# A helical minibinder for a Sel1 repeat family protein from Jiella

The surface this binder covers is a mostly helical patch of a Sel1 repeat family protein from Jiella. Hydrophobic side chains fill its middle, and charged and polar groups line its rim. The sequence used here may be a single domain of the protein.

Target sequence: MDIQGFLASVENGGAYVEADLLVDLGMRAALGRDGGVDLVSAHMYFNLADRKGAAGAAVYRQDVAQQMTRAEIVQALKAARHWLSLH

Starting binder, 93 residues: MDERERRLEELEELVDRSGGKVDRSTERYLKYEVFVLEMRLRRVEKRRDGGASEDEKARLRARIRAVLELQRRIYRENGDEEGVRELEELIAN

Here is the predicted structure of the unmutated complex.
């Protein structure tokens, strides 16, 4: 790892790792890998990942949203806001 | 689409040749491919079209299985027993 890569990792290391983890969590929730399918959580995770700069997260969020009711999307948006208030 | 099918065949050959030692970008692509295919399959399954989509569902299921099997081989070659077990359950269902 060169100096530029190391500095980027230090400055955004938690954010980059966290964003990639959030994408993985979103995919697992959407696919039901950790129990039942949970599209509300998937949407929330992809939303959070997108805010942290994960490439593709906005597209994944849209894919999940296409299978959600309006009420579920509202619920997911509230969950993302609540999550951000805790972290 | 035909390009995605060609890409999968190329990845299968790469995994065969490398014995499952693929780089991180290949592993990420495979996870993404499963997600996209399963989201599409779920959408097709919800359409309630009296069976009109059966060929598309079959093709999607076959492609998902192929990608999961490839991921299982990668996990096996890397000694990730938890990954292998998870994928075996997914493939069996």
């Amino acid at each position: 790892m060169d100096i530029q890569g190391f500095l980027a990792s230090v400055e955004n290391g938690g954010a980059y790792v966290e964003a990639d983890l959030l994408v993985d969590l979103g995919m697992r929730a959407a696919l039901g890998r950790d129990g039942g399918v949970d599209l509300v959580s998937a949407h929330m995770y992809f939303n959070l990942a997108d805010r942290k700069g994960a490439a593709g997260a906005a597209v994944y969020r849209q894919d999940v949203a296409q299978q959600m009711t309006r009420a579920e999307i509202v619920q997911a948006l509230k969950a993302a806001r609540h999550w951000l208030s805790l972290h | 689409m035909d390009e995605r099918e060609r890409r999968l065949e190329e990845l299968e050959e790469l995994v065969d040749r490398s014995g499952g030692k693929v780089d991180r970008s290949t592993e990420r692509y495979l996870k993404y491919e499963v997600f996209v295919l399963e989201m599409r399959l779920r959408r097709v399954e919800k359409r309630r079209d009296g069976g009109a989509s059966e060929d598309e569902k079959a093709r999607l299921r076959a492609r998902i299985r192929a990608v999961l099997e490839l991921q299982r081989r990668i996990y096996r070659e890397n000694g990730d027993e938890e990954g292998v077990r998870e994928l075996e359950e997914l493939i069996a269902n």

Nothing here is measured in a lab: the structures are predicted, and each outcome is judged by a prediction model's score for the interface.

At the start, the binder's helix 2 makes most of the contacts. Its Phe35 lies against the target's Met27, Ala30, Phe46, Tyr60 and Val64, with binder Tyr32 and Met39 on either side. Binder Arg28, Lys31 and Glu38 form salt bridges with target Asp20, Asp24 and Arg33, respectively, while binder Arg42 hydrogen-bonds to the backbone of target Ala30. From helix 4, Glu86 pairs with the target's Arg28, and Leu90 rests on its Arg33.

Every substitution is in the binder. Each candidate is built from, and compared with, the current lead, meaning the best design up to that point.

## Helix 2 and the hydrophobic patch

Y32V+E77V is superior by the score and becomes the current lead. Binder Tyr32 touches target Tyr60, whereas the smaller Val32 touches both Tyr60 and Met27. Position 77, in helix 3, has no lasting target contact either way. Elsewhere, binder Phe35 gains target Leu31, binder Arg42 loses target Val37, and binder Arg28 trades its salt bridge with target Asp20 for packing and a hydrogen bond to that residue's backbone. A compact hydrophobic side chain may let helix 2 settle better, but the two substitutions share the credit.

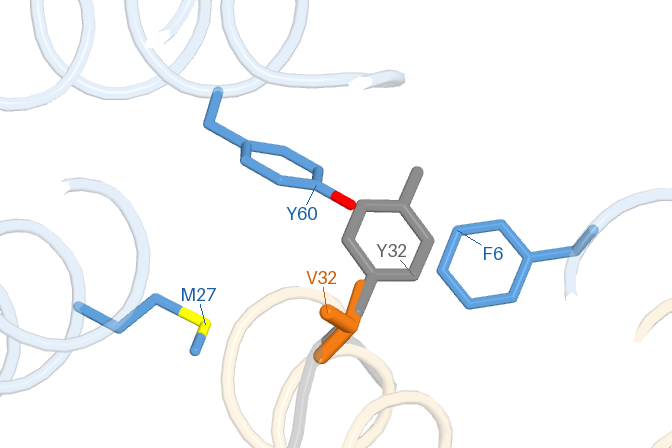
Y32V near target Phe6, Met27 and Tyr60, with the old binder laid onto the new pose; the old side chain is gray, the new one orange and the target's residues blue. Throughout, dashed lines are the polar contacts of just the one model drawn; only those that persist from model to model count as bonds in the text.

By the score, E38R is far inferior. Binder Glu38 lies against target Leu31, and with arginine there the model cannot place the binder reliably. Glu38 pairs with target Arg33 in the starting design, so a plausible cause is that a longer, positive side chain now sits near another positive charge.

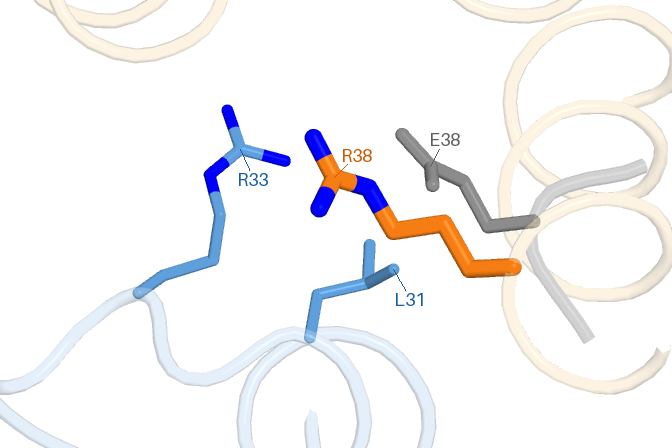
E38R beside target Leu31 and Arg33.

M39F is far inferior by the score. In the current lead, binder Met39 touches target Asp63. Phe39 reaches Ala30, Leu31, Val64 and Gln67 as well, but the salt bridge from binder Arg43 to target Asp63 disappears. The rigid ring may disturb a fit that flexible methionine allows. Touching more of the target does not in itself make a better interface.

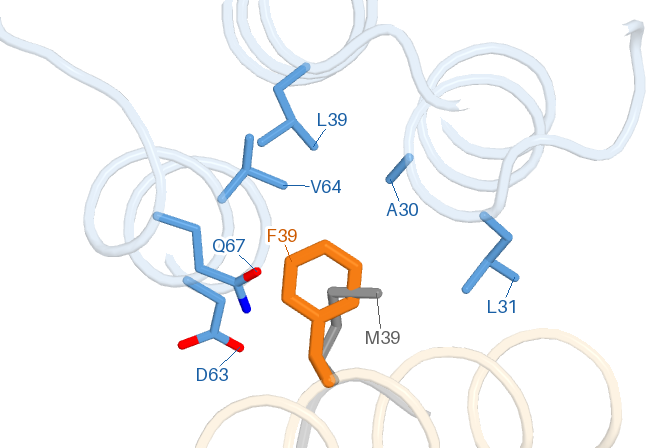
M39F among target Ala30, Leu31, Leu39, Asp63, Val64 and Gln67.

The candidate R28H+F35Q scores as far inferior and has no dependable binding pose. It replaces both the arginine that touches target Asp20 and the phenylalanine that lies among target Met27, Leu31, Phe46, Tyr60 and Val64. A polar amide is a poor match for those largely nonpolar surfaces, which makes F35Q the likelier cause, though this pair cannot establish that.

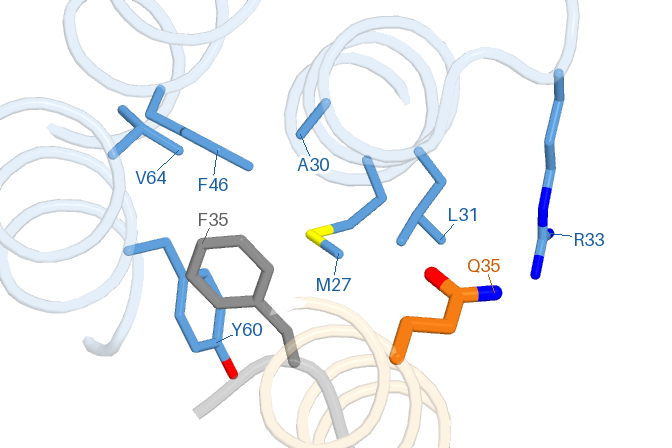
F35Q with target Met27, Ala30, Leu31, Phe46, Tyr60 and Val64 around it.

E38D+R42Y is also far inferior by the score, and the binder's placement becomes uncertain. Aspartate keeps the charge of binder Glu38 but has one less methylene to lay against target Leu31. Tyrosine removes the guanidinium group of binder Arg42, the residue that hydrogen-bonds to the backbone of target Ala30. Either change could be responsible.

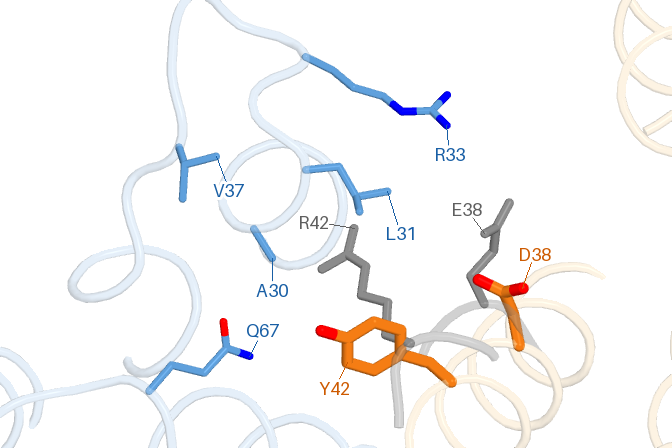
E38D+R42Y near target Ala30, Leu31, Arg33, Val37 and Gln67.

## The edges of the interface

L90G, in helix 4, is far inferior by the score. Binder Leu90 rests on target Arg33, whose long side chain offers a nonpolar stretch, and glycine leaves nothing to make that contact. Binder Phe35 also loses target Leu31, although binder Arg28 regains its salt bridge with target Asp20. The leucine probably braces this edge, and glycine may additionally loosen the end of the helix.

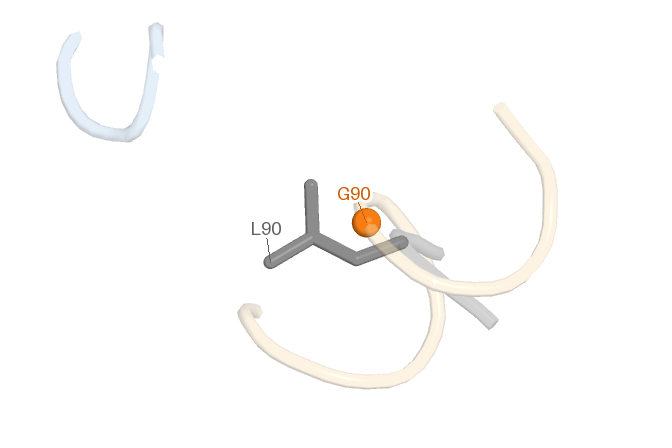
L90G, with the old binder laid onto the new pose and no target residue close enough to be drawn.

The score puts Y29L down as far inferior, and no convincing pose emerges. Binder Tyr29, in helix 2, has no persistent contact with the target, so the contacts do not explain the result. The ring may support the binder's own fold, but that is conjecture.

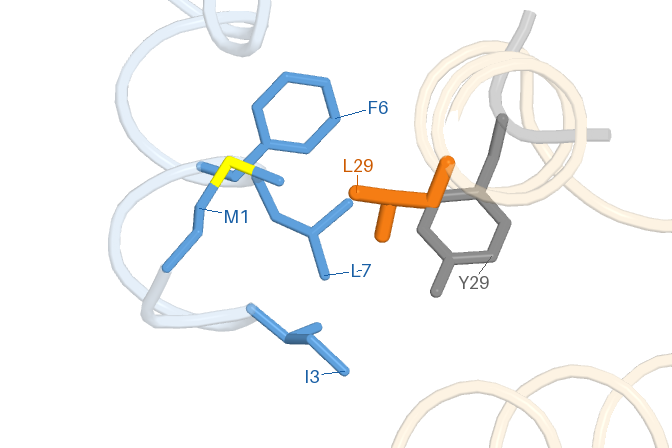
Y29L near target Met1, Ile3, Phe6 and Leu7.

R28Q is superior by the score and is carried forward in the current lead. Binder Arg28 lies against target Asp20 and hydrogen-bonds to its backbone, while the shorter, neutral Gln28 hydrogen-bonds to target Asp24 instead. Farther along the helix, binder Arg42 gains a hydrogen bond to target Gln67. Glutamine may suit the spacing here better, and a positive charge at this position appears dispensable despite the acidic neighbours.

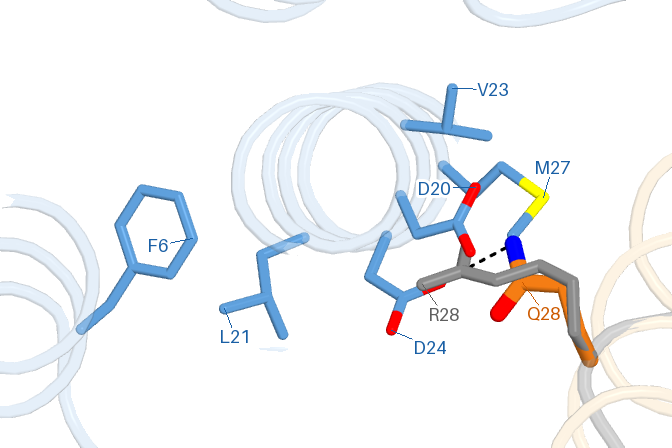
R28Q beside target Asp20, Val23, Asp24 and Met27.

With R42L, the design is far inferior by the score and lacks a trustworthy pose. Binder Arg42 now hydrogen-bonds to both the backbone of target Ala30 and to target Gln67, and a leucine side chain can do neither. Taken with the earlier tyrosine candidate, this suggests that the site needs the reach and hydrogen-bond donors of arginine.

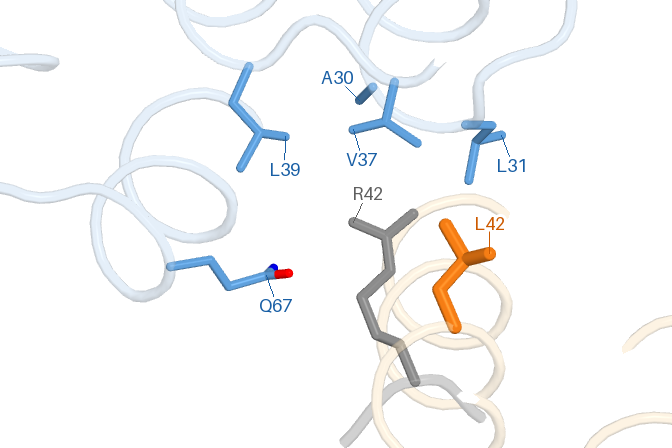
R42L among target Ala30, Leu31, Val37, Leu39 and Gln67.

Y29V+V32Y is inferior by the score. Position 29 still makes no regular target contact, and the restored Tyr32 touches target Met27 and Tyr60 just as Val32 does. Binder Phe35 gains target Asp63 and Val64, while binder Met39 loses Asp63 and binder Arg42 loses its bond to target Gln67. The helix seems to sit differently, though neither substitution can be singled out. Since tyrosine can also reach Met27, that contact alone cannot explain any advantage of valine.

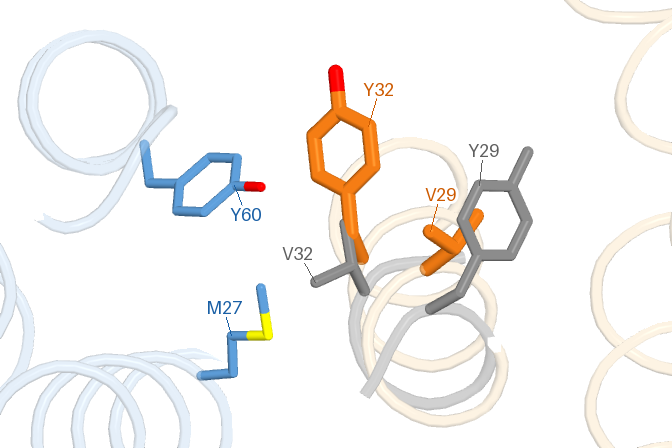
Y29V+V32Y near target Met27 and Tyr60.

## Helices 1 and 3, away from the contact face

R63D proves superior by the score and joins the current lead. This is the binder's own position 63, in helix 3, where neither arginine nor aspartate keeps contact with the target. The contacts offer no explanation. Reversing the charge could alter interactions within the binder, but that remains a guess.

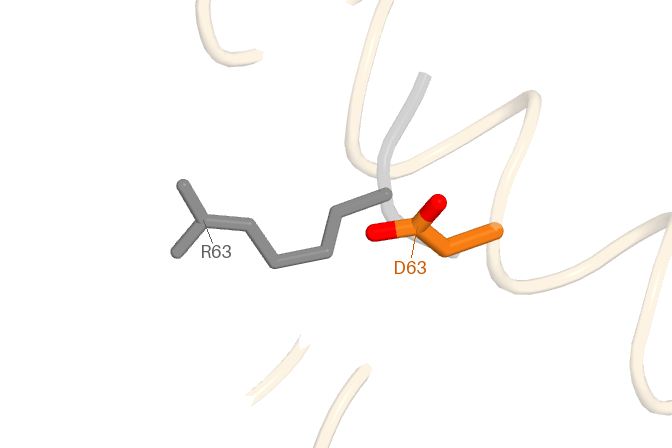
R63D, with no target residue close enough to be drawn.

R7K+D16E is about level by the score, so the current lead stays. Both substitutions are in helix 1, both preserve charge, and neither position holds a target contact before or after. Little effect is what one would expect from such conservative changes.

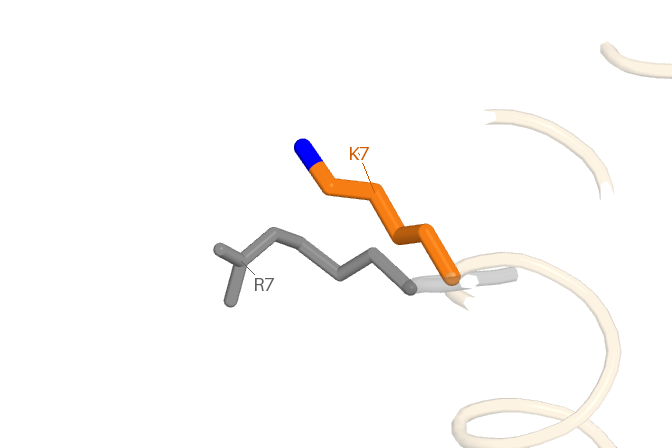
R7K, with no target residue near enough to be drawn.

The score is essentially unchanged by S53D, which is not kept. It adds a negative charge to helix 3 at a position that engages the target as neither serine nor aspartate. Making the binder more negative is therefore not a general route to a better score.

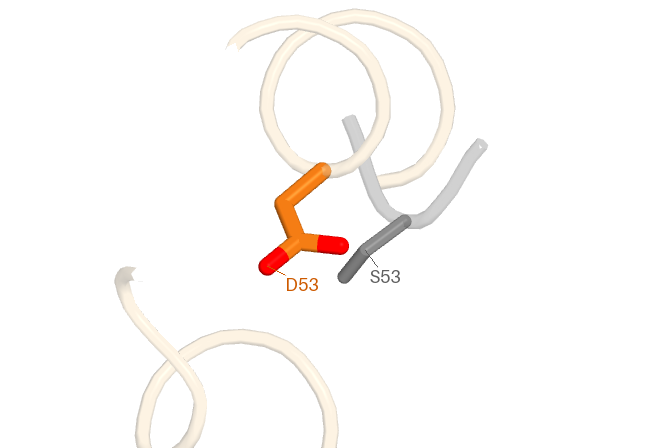
S53D, with no target residue within drawing range.

S18T is likewise on a par with the current lead and is left behind. Threonine keeps the hydroxyl and adds a methyl group at a helix 1 position with no lasting target contact in either form.

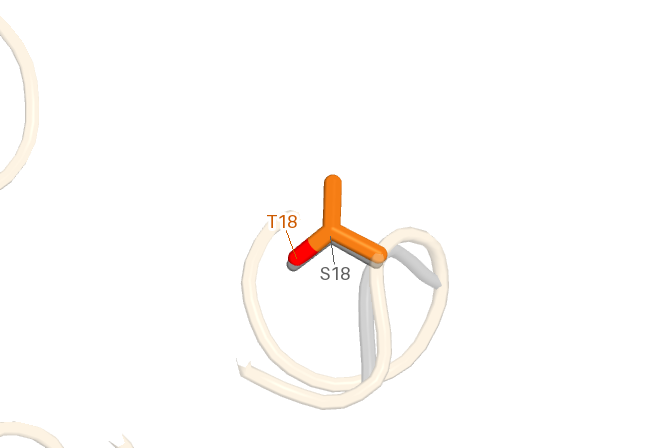
S18T, with no target residue close enough to appear.

## The middle of helix 2

E38Q is far inferior by the score, and the model no longer settles on a pose. Glutamine is nearly the size of glutamate and could in principle lie against target Leu31 in the same way, but it has no charge. This points to the negative charge as important, perhaps because target Arg33 is nearby, even though the current lead shows no steady salt bridge there. The arginine result fits that reading, and the paired aspartate candidate leaves open whether length matters too.

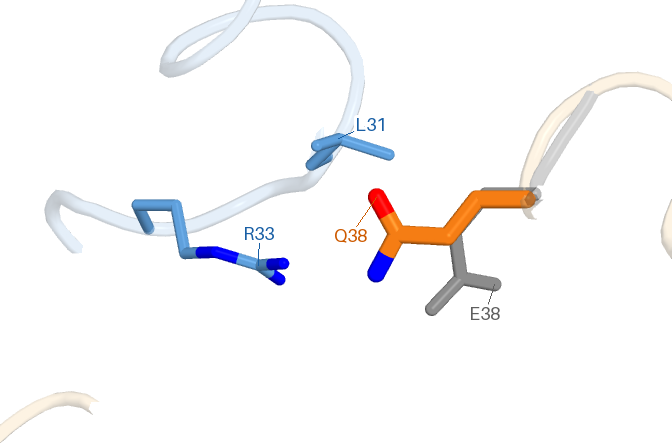
E38Q beside target Leu31 and Arg33, with the variant laid onto the earlier design's pose.

Judged by the score, F35N is far inferior, with no reliable placement on the target. Binder Phe35 spans target Met27, Ala30, Leu31, Phe46 and Tyr60. Small, polar asparagine would leave much of that space empty and put an amide against nonpolar groups. Because it comes alone, this substitution supports the earlier suspicion about F35Q.

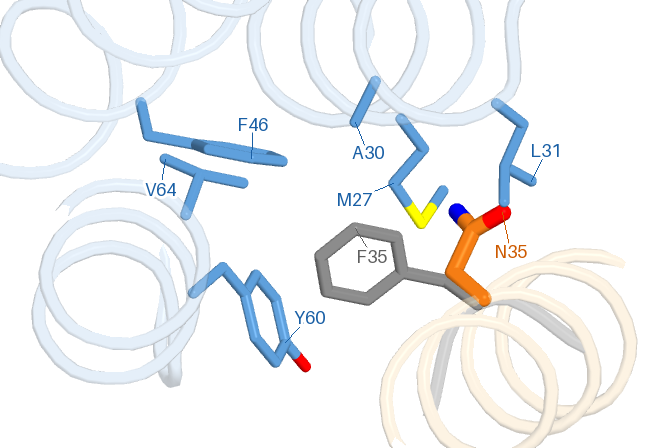
F35N among target Met27, Ala30, Leu31, Phe46, Tyr60 and Val64, with the variant laid onto the earlier design's pose.

M39I+A58R comes out far inferior by the score, and its pose is unresolved. Binder Met39 touches target Asp63, whereas Ala58, in helix 3, has no regular target contact. Isoleucine is hydrophobic too, but it branches close to the backbone and may not fit where methionine does. An effect of Arg58 on the binder's fold cannot be excluded.

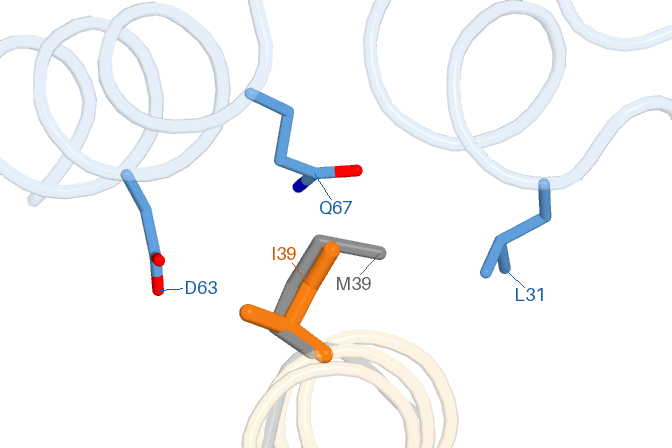
M39I near target Leu31, Asp63 and Gln67, with the variant laid onto the earlier design's pose.

E27S+M39N is far inferior by the score and yields no credible pose. Binder Glu27 has no sustained target contact, while asparagine replaces the methionine that touches target Asp63 with something shorter and polar. All three replacements of Met39 are consistent with a need for a long, flexible, unbranched side chain, although only phenylalanine is tested alone.

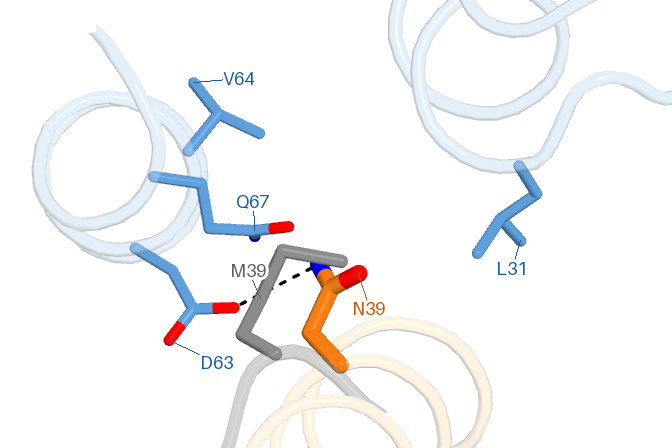
M39N near target Leu31, Asp63, Val64 and Gln67.

## What the target wants from a binder

The best design overall carries R28Q+Y32V+R63D+E77V. It is far superior to the start by the score, and its interface is predicted with confidence.

Final binder: MDERERRLEELEELVDRSGGKVDRSTEQYLKVEVFVLEMRLRRVEKRRDGGASEDEKARLRADIRAVLELQRRIYRVNGDEEGVRELEELIAN

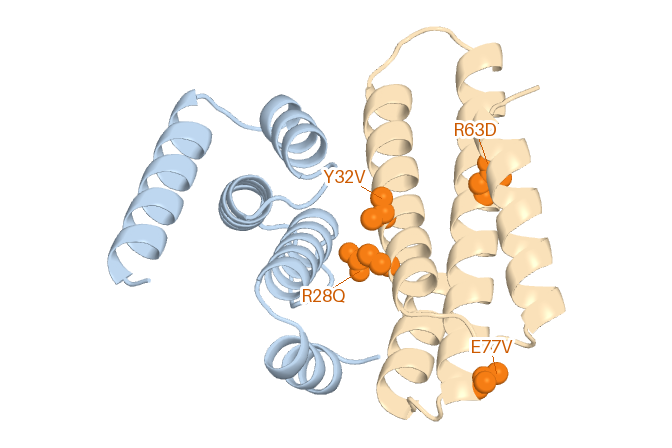
The whole final complex, with the target pale blue, the binder pale orange and the side chains that differ from the start shown as orange spheres.

The predictions favor a helix that sets a large hydrophobic side chain, binder Phe35, against target Met27, Ala30, Leu31, Phe46 and Tyr60. Next to it they favor compact Val32 on target Met27 and Tyr60, though this is never tested alone, and flexible Met39 against target Asp63. They also favor a negative glutamate at binder position 38, beside target Leu31, and an arginine at 42 that hydrogen-bonds to target Gln67 and the Ala30 backbone.

At the rim, the preferred choices are Leu90 on target Arg33 and glutamine at binder position 28, although its bond to target Asp24 is not a steady feature of the final model. That model also has salt bridges from binder Lys31, Arg43 and Glu86 to target Asp24, Asp63 and Arg28, respectively, but no candidate substitutes these residues. Binder Tyr29 and Asp63 are favored for reasons the contacts do not reveal.

The predictions argue against a polar amide at binder position 35, a neutral or positive residue at 38, a bulky ring at 39, leucine at 29 or 42, and glycine at 90.